# Reading a minibinder interface on a Flavobacteriaceae metalloendopeptidase, one variant at a time

The target is a metalloendopeptidase from Flavobacteriaceae, a member of the enzyme class that uses a bound metal ion to cut protein chains. The sequence here may be a single domain of it. Everything below, structures and outcomes alike, is computed; nothing has been measured, and whether any of these designs binds is unknown.

Target sequence: MKEIKVKNNRLISFSRKSDLEKAERVRKLIQEVVNDEHFRNEILNADFKDRRFVDENNNTTDINDNEIILQKIISGKEQYTGEKEDFEWDLRVTLYRSLTSEIGHRSRETIFTKKKKFRNMSERYIASHWIHEYMHVIGFTHDYKRTNIRPYSIPYLVGTIASNTLETKDYDFLT

The binder is a 65-residue minibinder. Each variant below is built on the best design so far, which at first is this one:

Starting design: MPDMDLRKAKRGVAEKYGLSLDSEAVADYLIAYVEVYDEVVDAGLNLTQEELMKLVEERFRRMRQ

Backbone model:
Amino acid sequence: MKEIKVKNNRLISFSRKSDLEKAERVRKLIQEVVNDEHFRNEILNADFKDRRFVDENNNTTDINDNEIILQKIISGKEQYTGEKEDFEWDLRVTLYRSLTSEIGHRSRETIFTKKKKFRNMSERYIASHWIHEYMHVIGFTHDYKRTNIRPYSIPYLVGTIASNTLETKDYDFLT
Amino acid sequence: MPDMDLRKAKRGVAEKYGLSLDSEAVADYLIAYVEVYDEVVDAGLNLTQEELMKLVEERFRRMRQ
Repeated sequence: MKEIKVKNNRLISFSRKSDLEKAERVRKLIQEVVNDEHFRNEILNADFKDRRFVDENNNTTDINDNEIILQKIISGKEQYTGEKEDFEWDLRVTLYRSLTSEIGHRSRETIFTKKKKFRNMSERYIASHWIHEYMHVIGFTHDYKRTNIRPYSIPYLVGTIASNTLETKDYDFLT
Repeated sequence: MPDMDLRKAKRGVAEKYGLSLDSEAVADYLIAYVEVYDEVVDAGLNLTQEELMKLVEERFRRMRQ
């Protein structure tokens, strides 16, 4: 199975050296989990309740074959950048200040993560958040309202699978 | 300083310029907003929302040259 390379392609407003060091640790965790056989097998066996994929022409389809979902995740083909399938995830993150309770936001290829959350939450939590948002960059979507289906959409459930996989790898996040 | 609300800013700029929410221009505007906001806060300034958005608009226009 193809190895995915994970890169911090663009980091904006990582103003402390510790922010950059944390981003590198999060990148490493993401690269470990997305190449892990348990992570990939969980995706193949997942019961996604929302399978919507939005292509580059803004057409929405349902992907019923989990092998196709996994192949799209592995390929690293992004909706917005015009890049070919290169088995590379290019993370583009901007940290921002806000008093809202939300962890972050995505617009096109850019992940916006609240600076306070990035600094205060665990590397596993941030990895799960960036994986979730990157599923949107690939083209997967979910309800923006909190519905009973939303936790079982591709971005949410893949993020949960990643978090659980990181936990079972006996990784020491406790610092 | 007024709080930064990225979702509101996204809708506002899309409406103002007749842009799709997933356009490159909207994404650039949000980056400009974040960068300007950080500079204003780091400078110790206390701007109104109107003053802040004027600086954001200027940064946005420079990015789009």

The site is built mostly from strands and the loops beside them. On the target, I12, T94, Y96 and F112 offer a largely nonpolar patch. Around it sit many basic residues: R97, R106, R108 and K115, with H105 nearby. The loop from R97 to E102 forms one edge.

The binder meets this site with its N-terminal loop (D3, M4), helix 1 (L6, R7, K10), the loop residue D22 and helix 2. On helix 2, L30, I31 and V34 face the nonpolar patch, while D38 pairs with R97 and K115, and D42 with R97.

## 1. K10Q and D22E

K10, on helix 1, lies against the target's H105 and its side chain hydrogen-bonds to the backbone of R106. D22, in the loop before helix 2, touches Y80, and its own backbone hydrogen-bonds to R108. This variant replaces both.

The pair is predicted to stabilize the complex, and it is carried forward. Q10 now hydrogen-bonds to H105. E22 keeps the old contacts and adds a salt bridge with R106 and a side-chain hydrogen bond to the backbone of R108. A longer acid reaching a basic stretch is a plausible reason, though the two replacements are not separated.

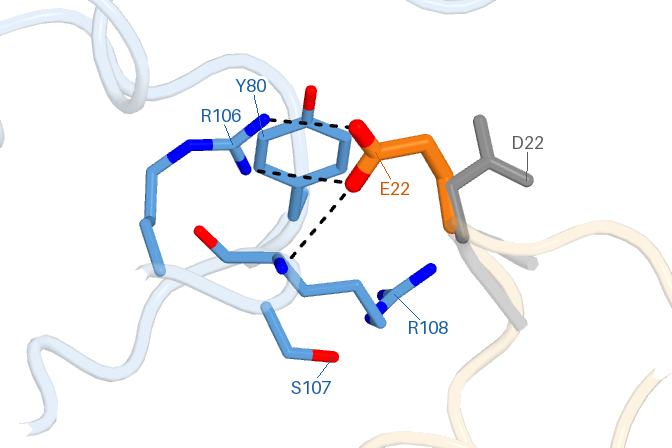
Close-up of D22E (old side chain gray, new one orange, target blue), with Y80, R106, S107 and R108 drawn. These views use one predicted model apiece and draw its polar contacts as dashes; some don't hold up in repeat predictions, and the text doesn't count them.

## 2. A27T

A27 sits on helix 2, where its small side chain rests against the target's R108. Threonine is slightly larger and brings a hydroxyl group.

This is a large predicted gain, and T27 joins the best design so far. The new side chain hydrogen-bonds to S107, both to its side chain and to its backbone, and lies against it as well. The likely reason is that a small polar group suits a polar spot that alanine could only touch.

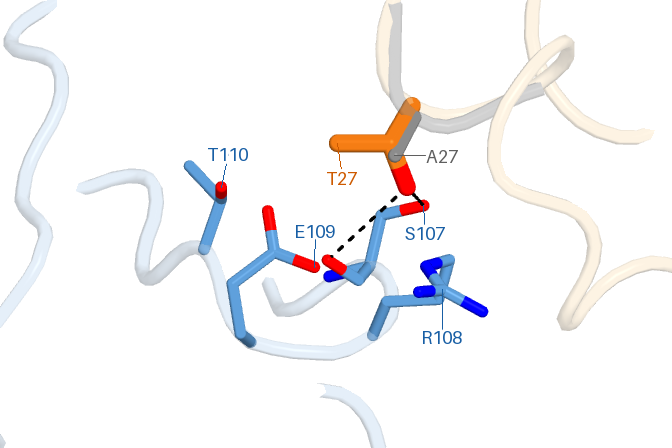
Close-up of A27T, with target residues S107, R108, E109 and T110 drawn.

## 3. M4L

M4, in the N-terminal loop, lies against the target's Y96, and its backbone hydrogen-bonds to S98. Leucine is also nonpolar, but more compact.

The variant scores above the best design so far and replaces it. The contacts don't explain why. L4 keeps the backbone hydrogen bond but loses the touch on Y96, R7 loses a hydrogen bond to H105, and V41 moves off R97. The only new contact is D5 against T100.

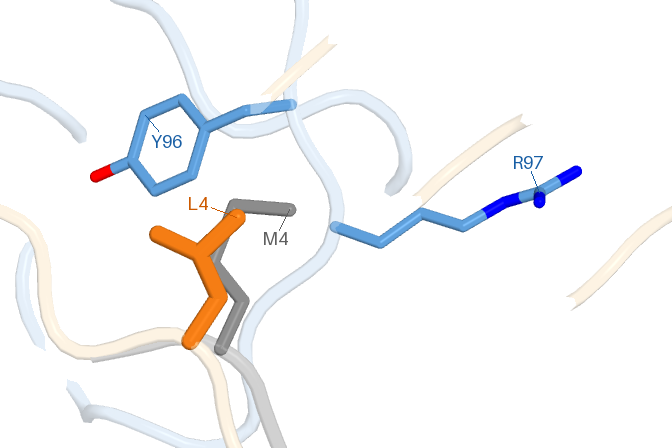
Close-up of M4L, with target residues Y96 and R97 drawn.

## 4. V13A and E58A

V13 is on helix 1 and E58 on helix 3, and neither has a lasting contact with the target. Both become alanine.

The double replacement is predicted to be harmless, scoring level with the best design so far, which stays as it was. The new alanines don't touch the target either. Small shifts appear elsewhere: V41 regains R97, while D5 loses T100 and E24 loses R108. Positions this far from the target would be expected to matter little to the interface.

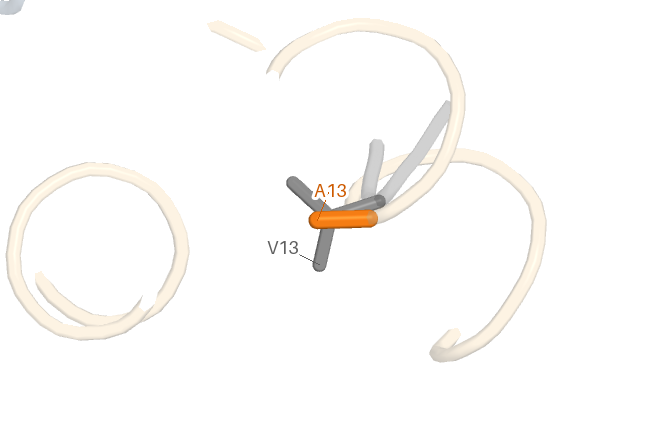
Close-up of V13A, with no target residue close enough to be drawn.

## 5. E22R and L30A

E22 touches Y80, forms a salt bridge with R106 and hydrogen-bonds to R108 through both side chain and backbone. L30, on helix 2, sits against F112. Here the acid becomes a base and the leucine shrinks to alanine.

The complex is predicted to be strongly destabilized, so neither replacement is kept. R22 turns to the target's D55 and N58, keeping only its backbone hydrogen bond to R108. A30 still touches F112, but with a smaller side chain. A positive charge facing R106 and R108 probably hurts, though the loss can't be divided between the two.

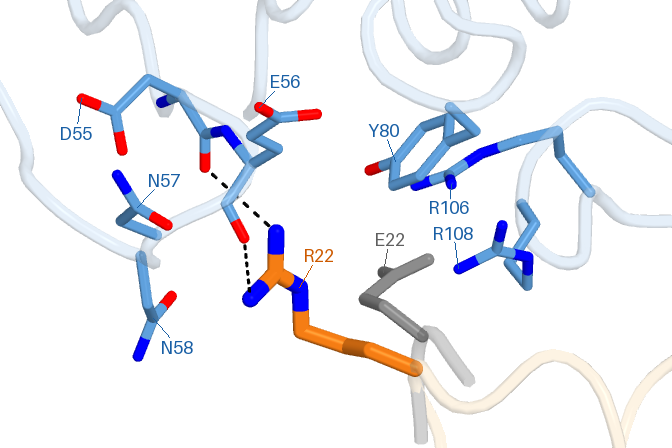
Close-up of E22R, with target residues D55, E56, N57, N58, Y80, R106 and R108 drawn.

## 6. L4V

L4 holds S98 through a backbone hydrogen bond. Valine keeps the position nonpolar but is smaller.

This variant is predicted to bind more weakly, and L4 stays. V4 keeps the backbone hydrogen bond and now touches R97, as does V41. In exchange, D5 loses T100 and E22 loses its side-chain hydrogen bond to the backbone of R108. Leucine's size may simply suit this spot better than valine's.

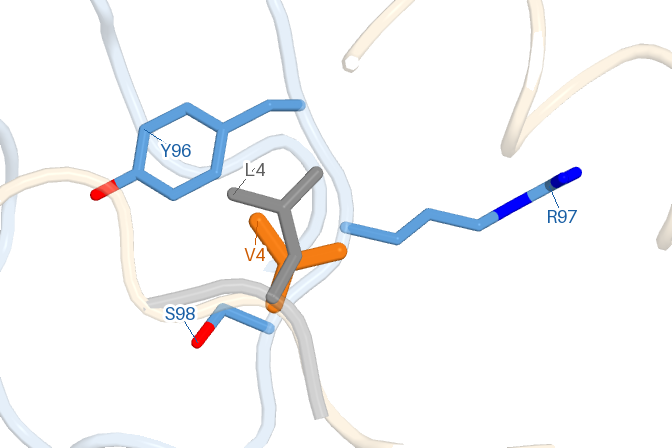
Close-up of L4V, with target residues Y96, R97 and S98 drawn.

## 7. V41M

V41, near the end of helix 2, makes only marginal contact with the target's R97. Methionine is longer and still nonpolar.

No real change is predicted, and the best design so far stands. M41 has the same slight contact with R97, and R7 gains a hydrogen bond to H105. With position 41 so lightly engaged, there is little for a longer side chain to improve or spoil.

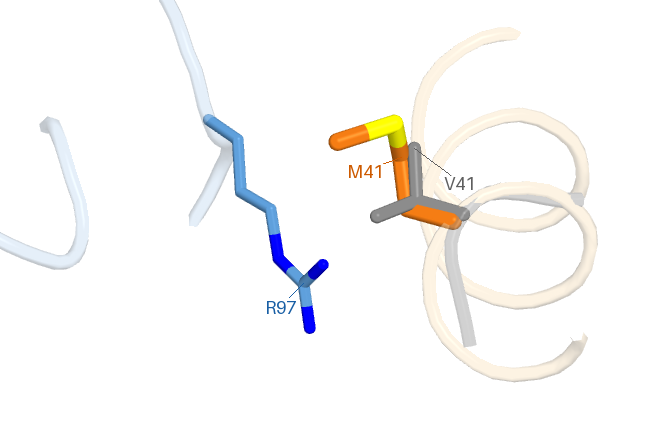
Close-up of V41M, with target residue R97 drawn.

## 8. V26R and V41D

V26 lies on helix 2 with a faint contact to S107, and V41 has its marginal one to R97. Both valines are replaced by charged residues, one basic and one acidic.

The pair is predicted to be very harmful and is dropped. The model doesn't place either new side chain reliably, so the contacts can't explain the loss or assign it. One possibility is that R26 brings positive charge too near R106 and R108.

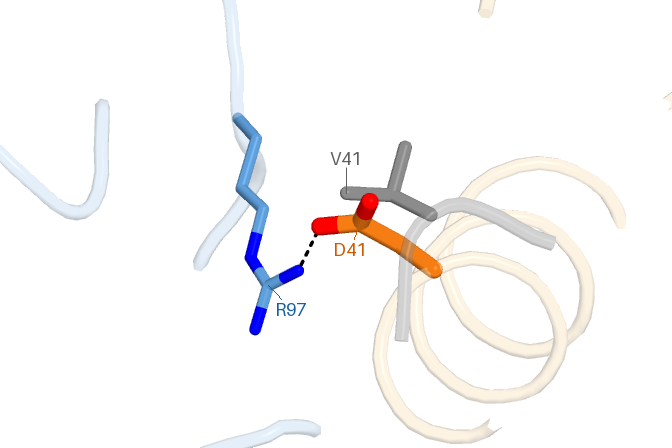
Close-up of V41D, with target residue R97 drawn.

## 9. L21T

L21 precedes E22 in the loop and only grazes the target's S107. Threonine is smaller and polar.

The result is level with the best design so far, which is retained. T21 has the same glancing contact with S107, and nothing else shifts. A position this peripheral probably contributes little either way.

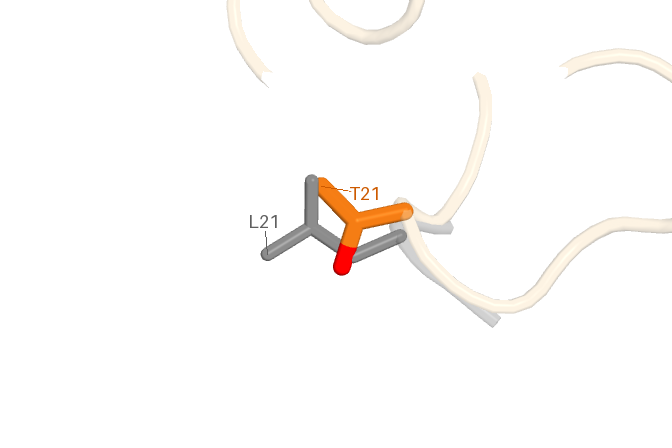
Close-up of L21T, with no target residue close enough to be drawn.

## 10. D38F and L45E

D38, on helix 2, forms salt bridges with the target's R97 and K115. L45 sits in the loop after that helix, away from the target. The replacements put an aromatic ring at 38 and an acid at 45.

Binding is predicted to be far weaker, and both are discarded. Neither new side chain has a dependable modelled position. Phenylalanine can't form salt bridges with R97 and K115, which is a likely part of the loss, but L45E may also contribute.

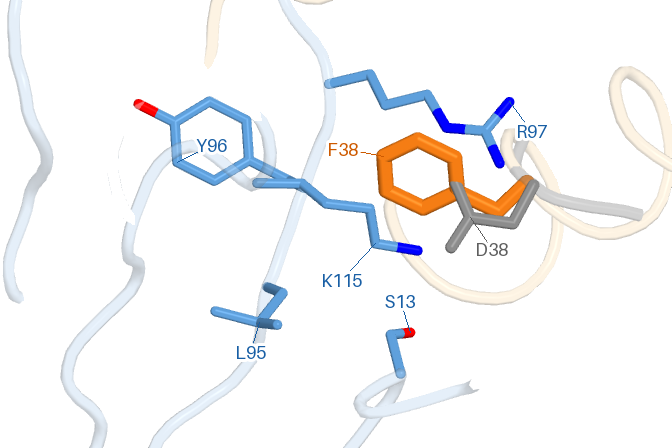
Close-up of D38F, with target residues S13, L95, Y96, R97 and K115 drawn.

## 11. I31A and V41M

I31, in the middle of helix 2, sits against the target's I12 and F112. It becomes alanine, alongside the same V41M replacement seen earlier.

A large predicted loss follows, and I31 is kept. A31 hardly reaches F112 and no longer meets I12. D3, D5 and T27 also lose contacts, with S98, T100 and the backbone of S107. Since V41M alone is predicted to be harmless, the lost nonpolar bulk at 31 is the likelier cause.

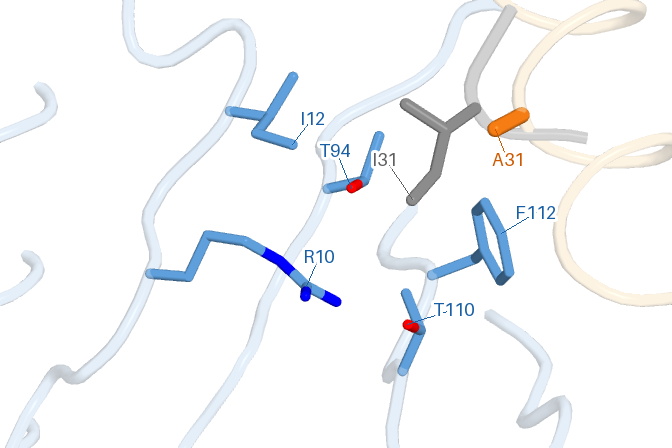
Close-up of I31A, with target residues R10, I12, T94, T110 and F112 drawn.

## 12. T27F and D38E

T27 hydrogen-bonds to S107, and D38 pairs with R97 and K115. This variant puts a large aromatic at 27 and lengthens the acid at 38.

It scores far below the best design so far, which is unchanged. F27 spreads over S107, R108, T110 and F112 but gives up the hydrogen bonds. E38 keeps both salt bridges. Elsewhere, L30 loses F112, D3 loses S98 and Q10 loses a hydrogen bond to S107. The ring may be too bulky for this spot, though D38E can't be cleared.

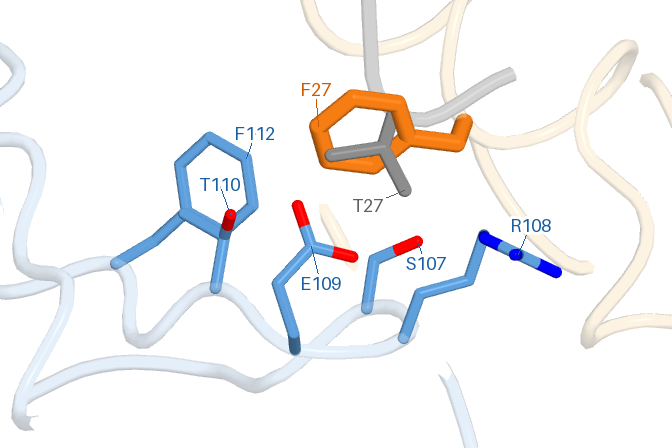
Close-up of T27F, with target residues S107, R108, E109, T110 and F112 drawn.

## 13. D3E and D42Y

D3 touches S98 and L99, and its side chain hydrogen-bonds to the backbone of L99. D42, late on helix 2, forms a salt bridge with R97. Glutamate goes in at 3 and tyrosine at 42.

The pair is a predicted loss and isn't carried on. E3 keeps every contact of D3 and adds a hydrogen bond to S98, whereas Y42 has no lasting contact with the target. The missing charge opposite R97 is the likelier reason, but the replacements aren't tested apart.

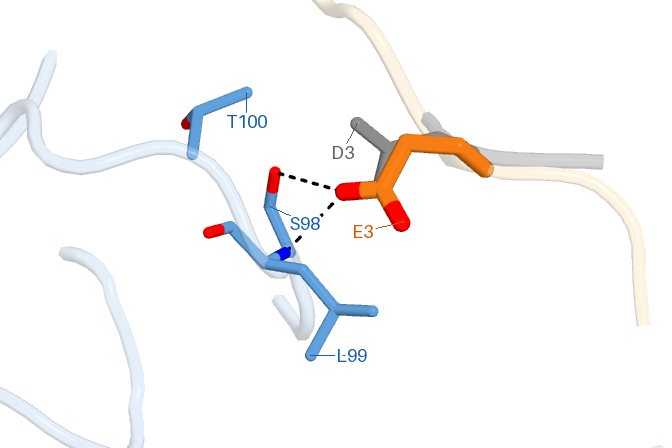
Close-up of D3E, with target residues S98, L99 and T100 drawn.

## 14. Y33H and E35L

Y33 is on helix 2 but doesn't contact the target. E35, on the same helix, lies against I12. Histidine replaces the first and leucine the second.

Together they are predicted to be helpful, and both enter the best design so far. H33 still makes no contact, while L35 rests on I12 as E35 did. A nonpolar side chain is a better match for isoleucine than a charged one, so E35L may drive the gain, though Y33H isn't ruled out.

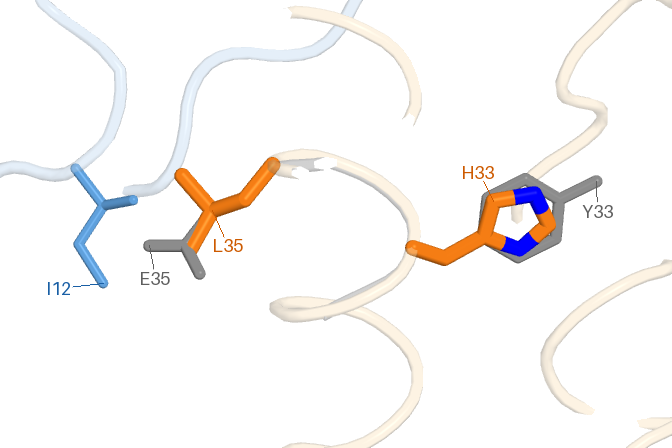
Close-up of E35L and Y33H, with target residue I12 drawn.

## 15. E24F

E24 opens helix 2 and lies alongside the target's R108. Phenylalanine swaps its negative charge for an aromatic ring.

The replacement is predicted to destabilize the complex, so E24 remains. F24 still touches R108, and R7 gains a salt bridge with E102, but E22 loses its side-chain hydrogen bond to the backbone of R108. Losing an acid beside an arginine is the probable reason.

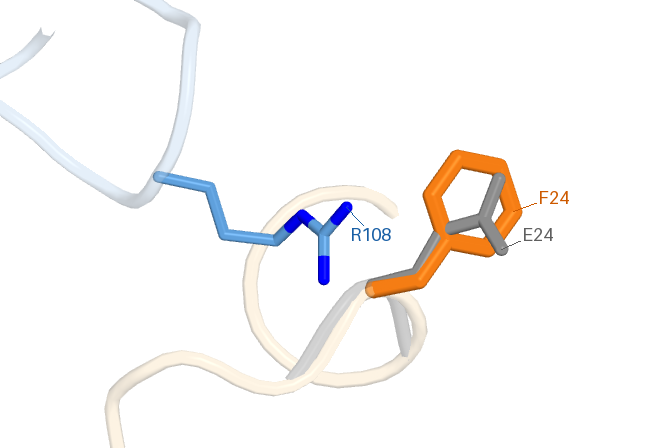
Close-up of E24F, with target residue R108 drawn.

## 16. E22N and D38N

E22 engages Y80, R106 and R108; D38 hydrogen-bonds to S13 and pairs with R97 and K115. Both acids become asparagine, which is polar but neutral.

The variant is predicted to bind more weakly, and both acids stay. N22 keeps Y80 and its backbone hydrogen bond to R108, but not the salt bridge with R106. N38 keeps S13 and touches R97 without any salt bridge. Lost charge pairing fits the result, with the shares of the two positions unknown.

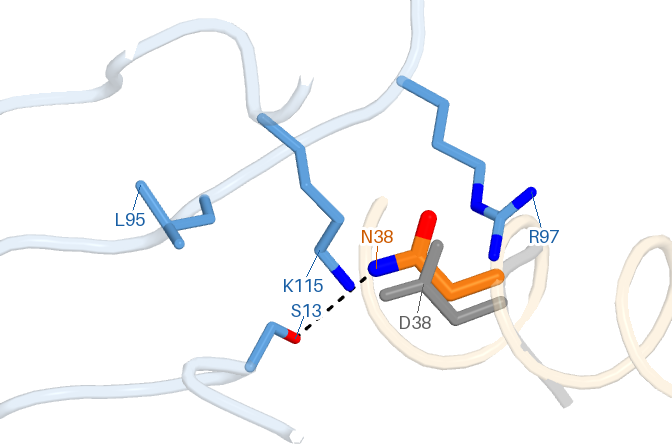
Close-up of D38N, with target residues S13, L95, R97 and K115 drawn.

## 17. Q10R and V34A

Q10 hydrogen-bonds to H105 and S107. V34, on helix 2, fits against T94, Y96 and F112. Arginine replaces the glutamine and alanine the valine.

This is predicted to be severely harmful, and the best design so far holds. R10 keeps S107 but loses H105, and A34 keeps only Y96. Lost nonpolar contact at 34 and added positive charge at 10 could each contribute.

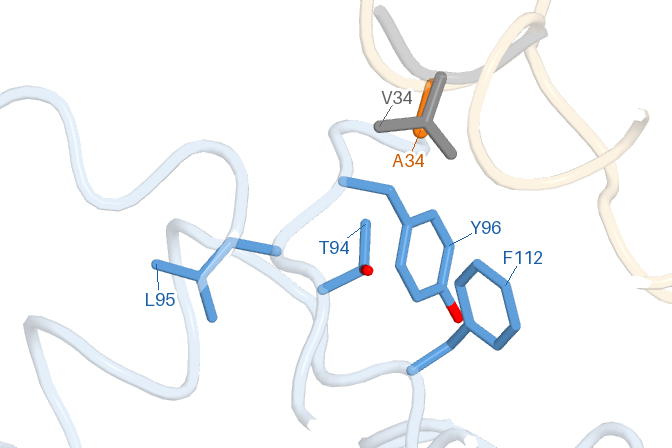
Close-up of V34A, with target residues T94, L95, Y96 and F112 drawn.

## 18. D5H

D5, in the N-terminal loop, touches T100. Histidine is larger and lacks aspartate's negative charge.

The variant scores below the best design so far, and D5 is retained. The contacts don't explain this: H5 still touches T100, D3 gains a hydrogen bond to S98, and V41 picks up R97.

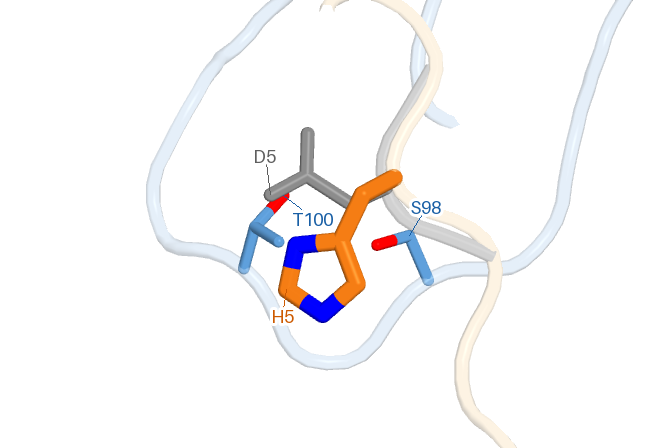
Close-up of D5H, with target residues S98 and T100 drawn.

## 19. R7N

R7, on helix 1, lies against H105. Asparagine is shorter and uncharged.

The prediction barely moves, and R7 stays. N7 still touches H105. D3 gains hydrogen bonds to S98 and the backbone of T100, while Q10 loses its touch on H105, L35 loses I12 and D38 loses S13. These gains and losses may roughly cancel.

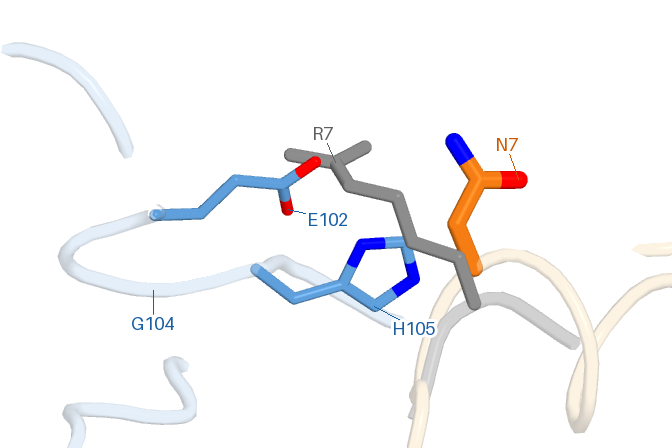
Close-up of R7N, with target residues E102, G104 and H105 drawn.

## The final design

The overall best is the design from variant 14, carrying K10Q, D22E, A27T, M4L, Y33H and E35L. It is predicted to bind far more tightly than the starting design.

Final design: MPDLDLRKAQRGVAEKYGLSLESEAVTDYLIAHVLVYDEVVDAGLNLTQEELMKLVEERFRRMRQ

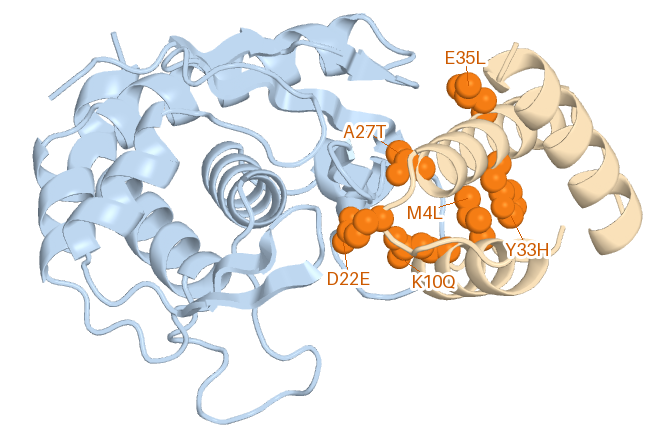
The whole final complex, target pale blue and binder pale orange, with the side chains that differ from the start as orange spheres.

## What this target wants from a binder

The predictions favor a nonpolar core on helix 2 facing I12, T94, Y96 and F112. I31 has the clearest support, since shrinking it is costly beside an otherwise harmless partner. L30 and V34 probably belong to the same core, but they were only shrunk alongside other replacements. Leucine at 35 appears to extend it over I12, with Y33H sharing the credit.

Around that core, the predictions favor acids facing the target's basic residues. E24 beside R108 is supported on its own. E22 near R106 and R108, D38 near R97 and K115, and D42 near R97 fit the same pattern, but each was changed only in company.

Position 27 favors a small polar side chain: threonine beats alanine by itself, and phenylalanine fares badly in a pair. At position 4, leucine does better than methionine or valine, and at 5 aspartate does better than histidine, though the contacts don't show why. Glutamine looks suitable at 10, with some doubt.

What to avoid, on these predictions, is added positive charge near R106 and R108, loss of the acids, and trimming of the helix 2 core. Positions 7, 21 and 41 have more freedom, at least for R7N, L21T and V41M, as do 13 and 58, which lie away from the target.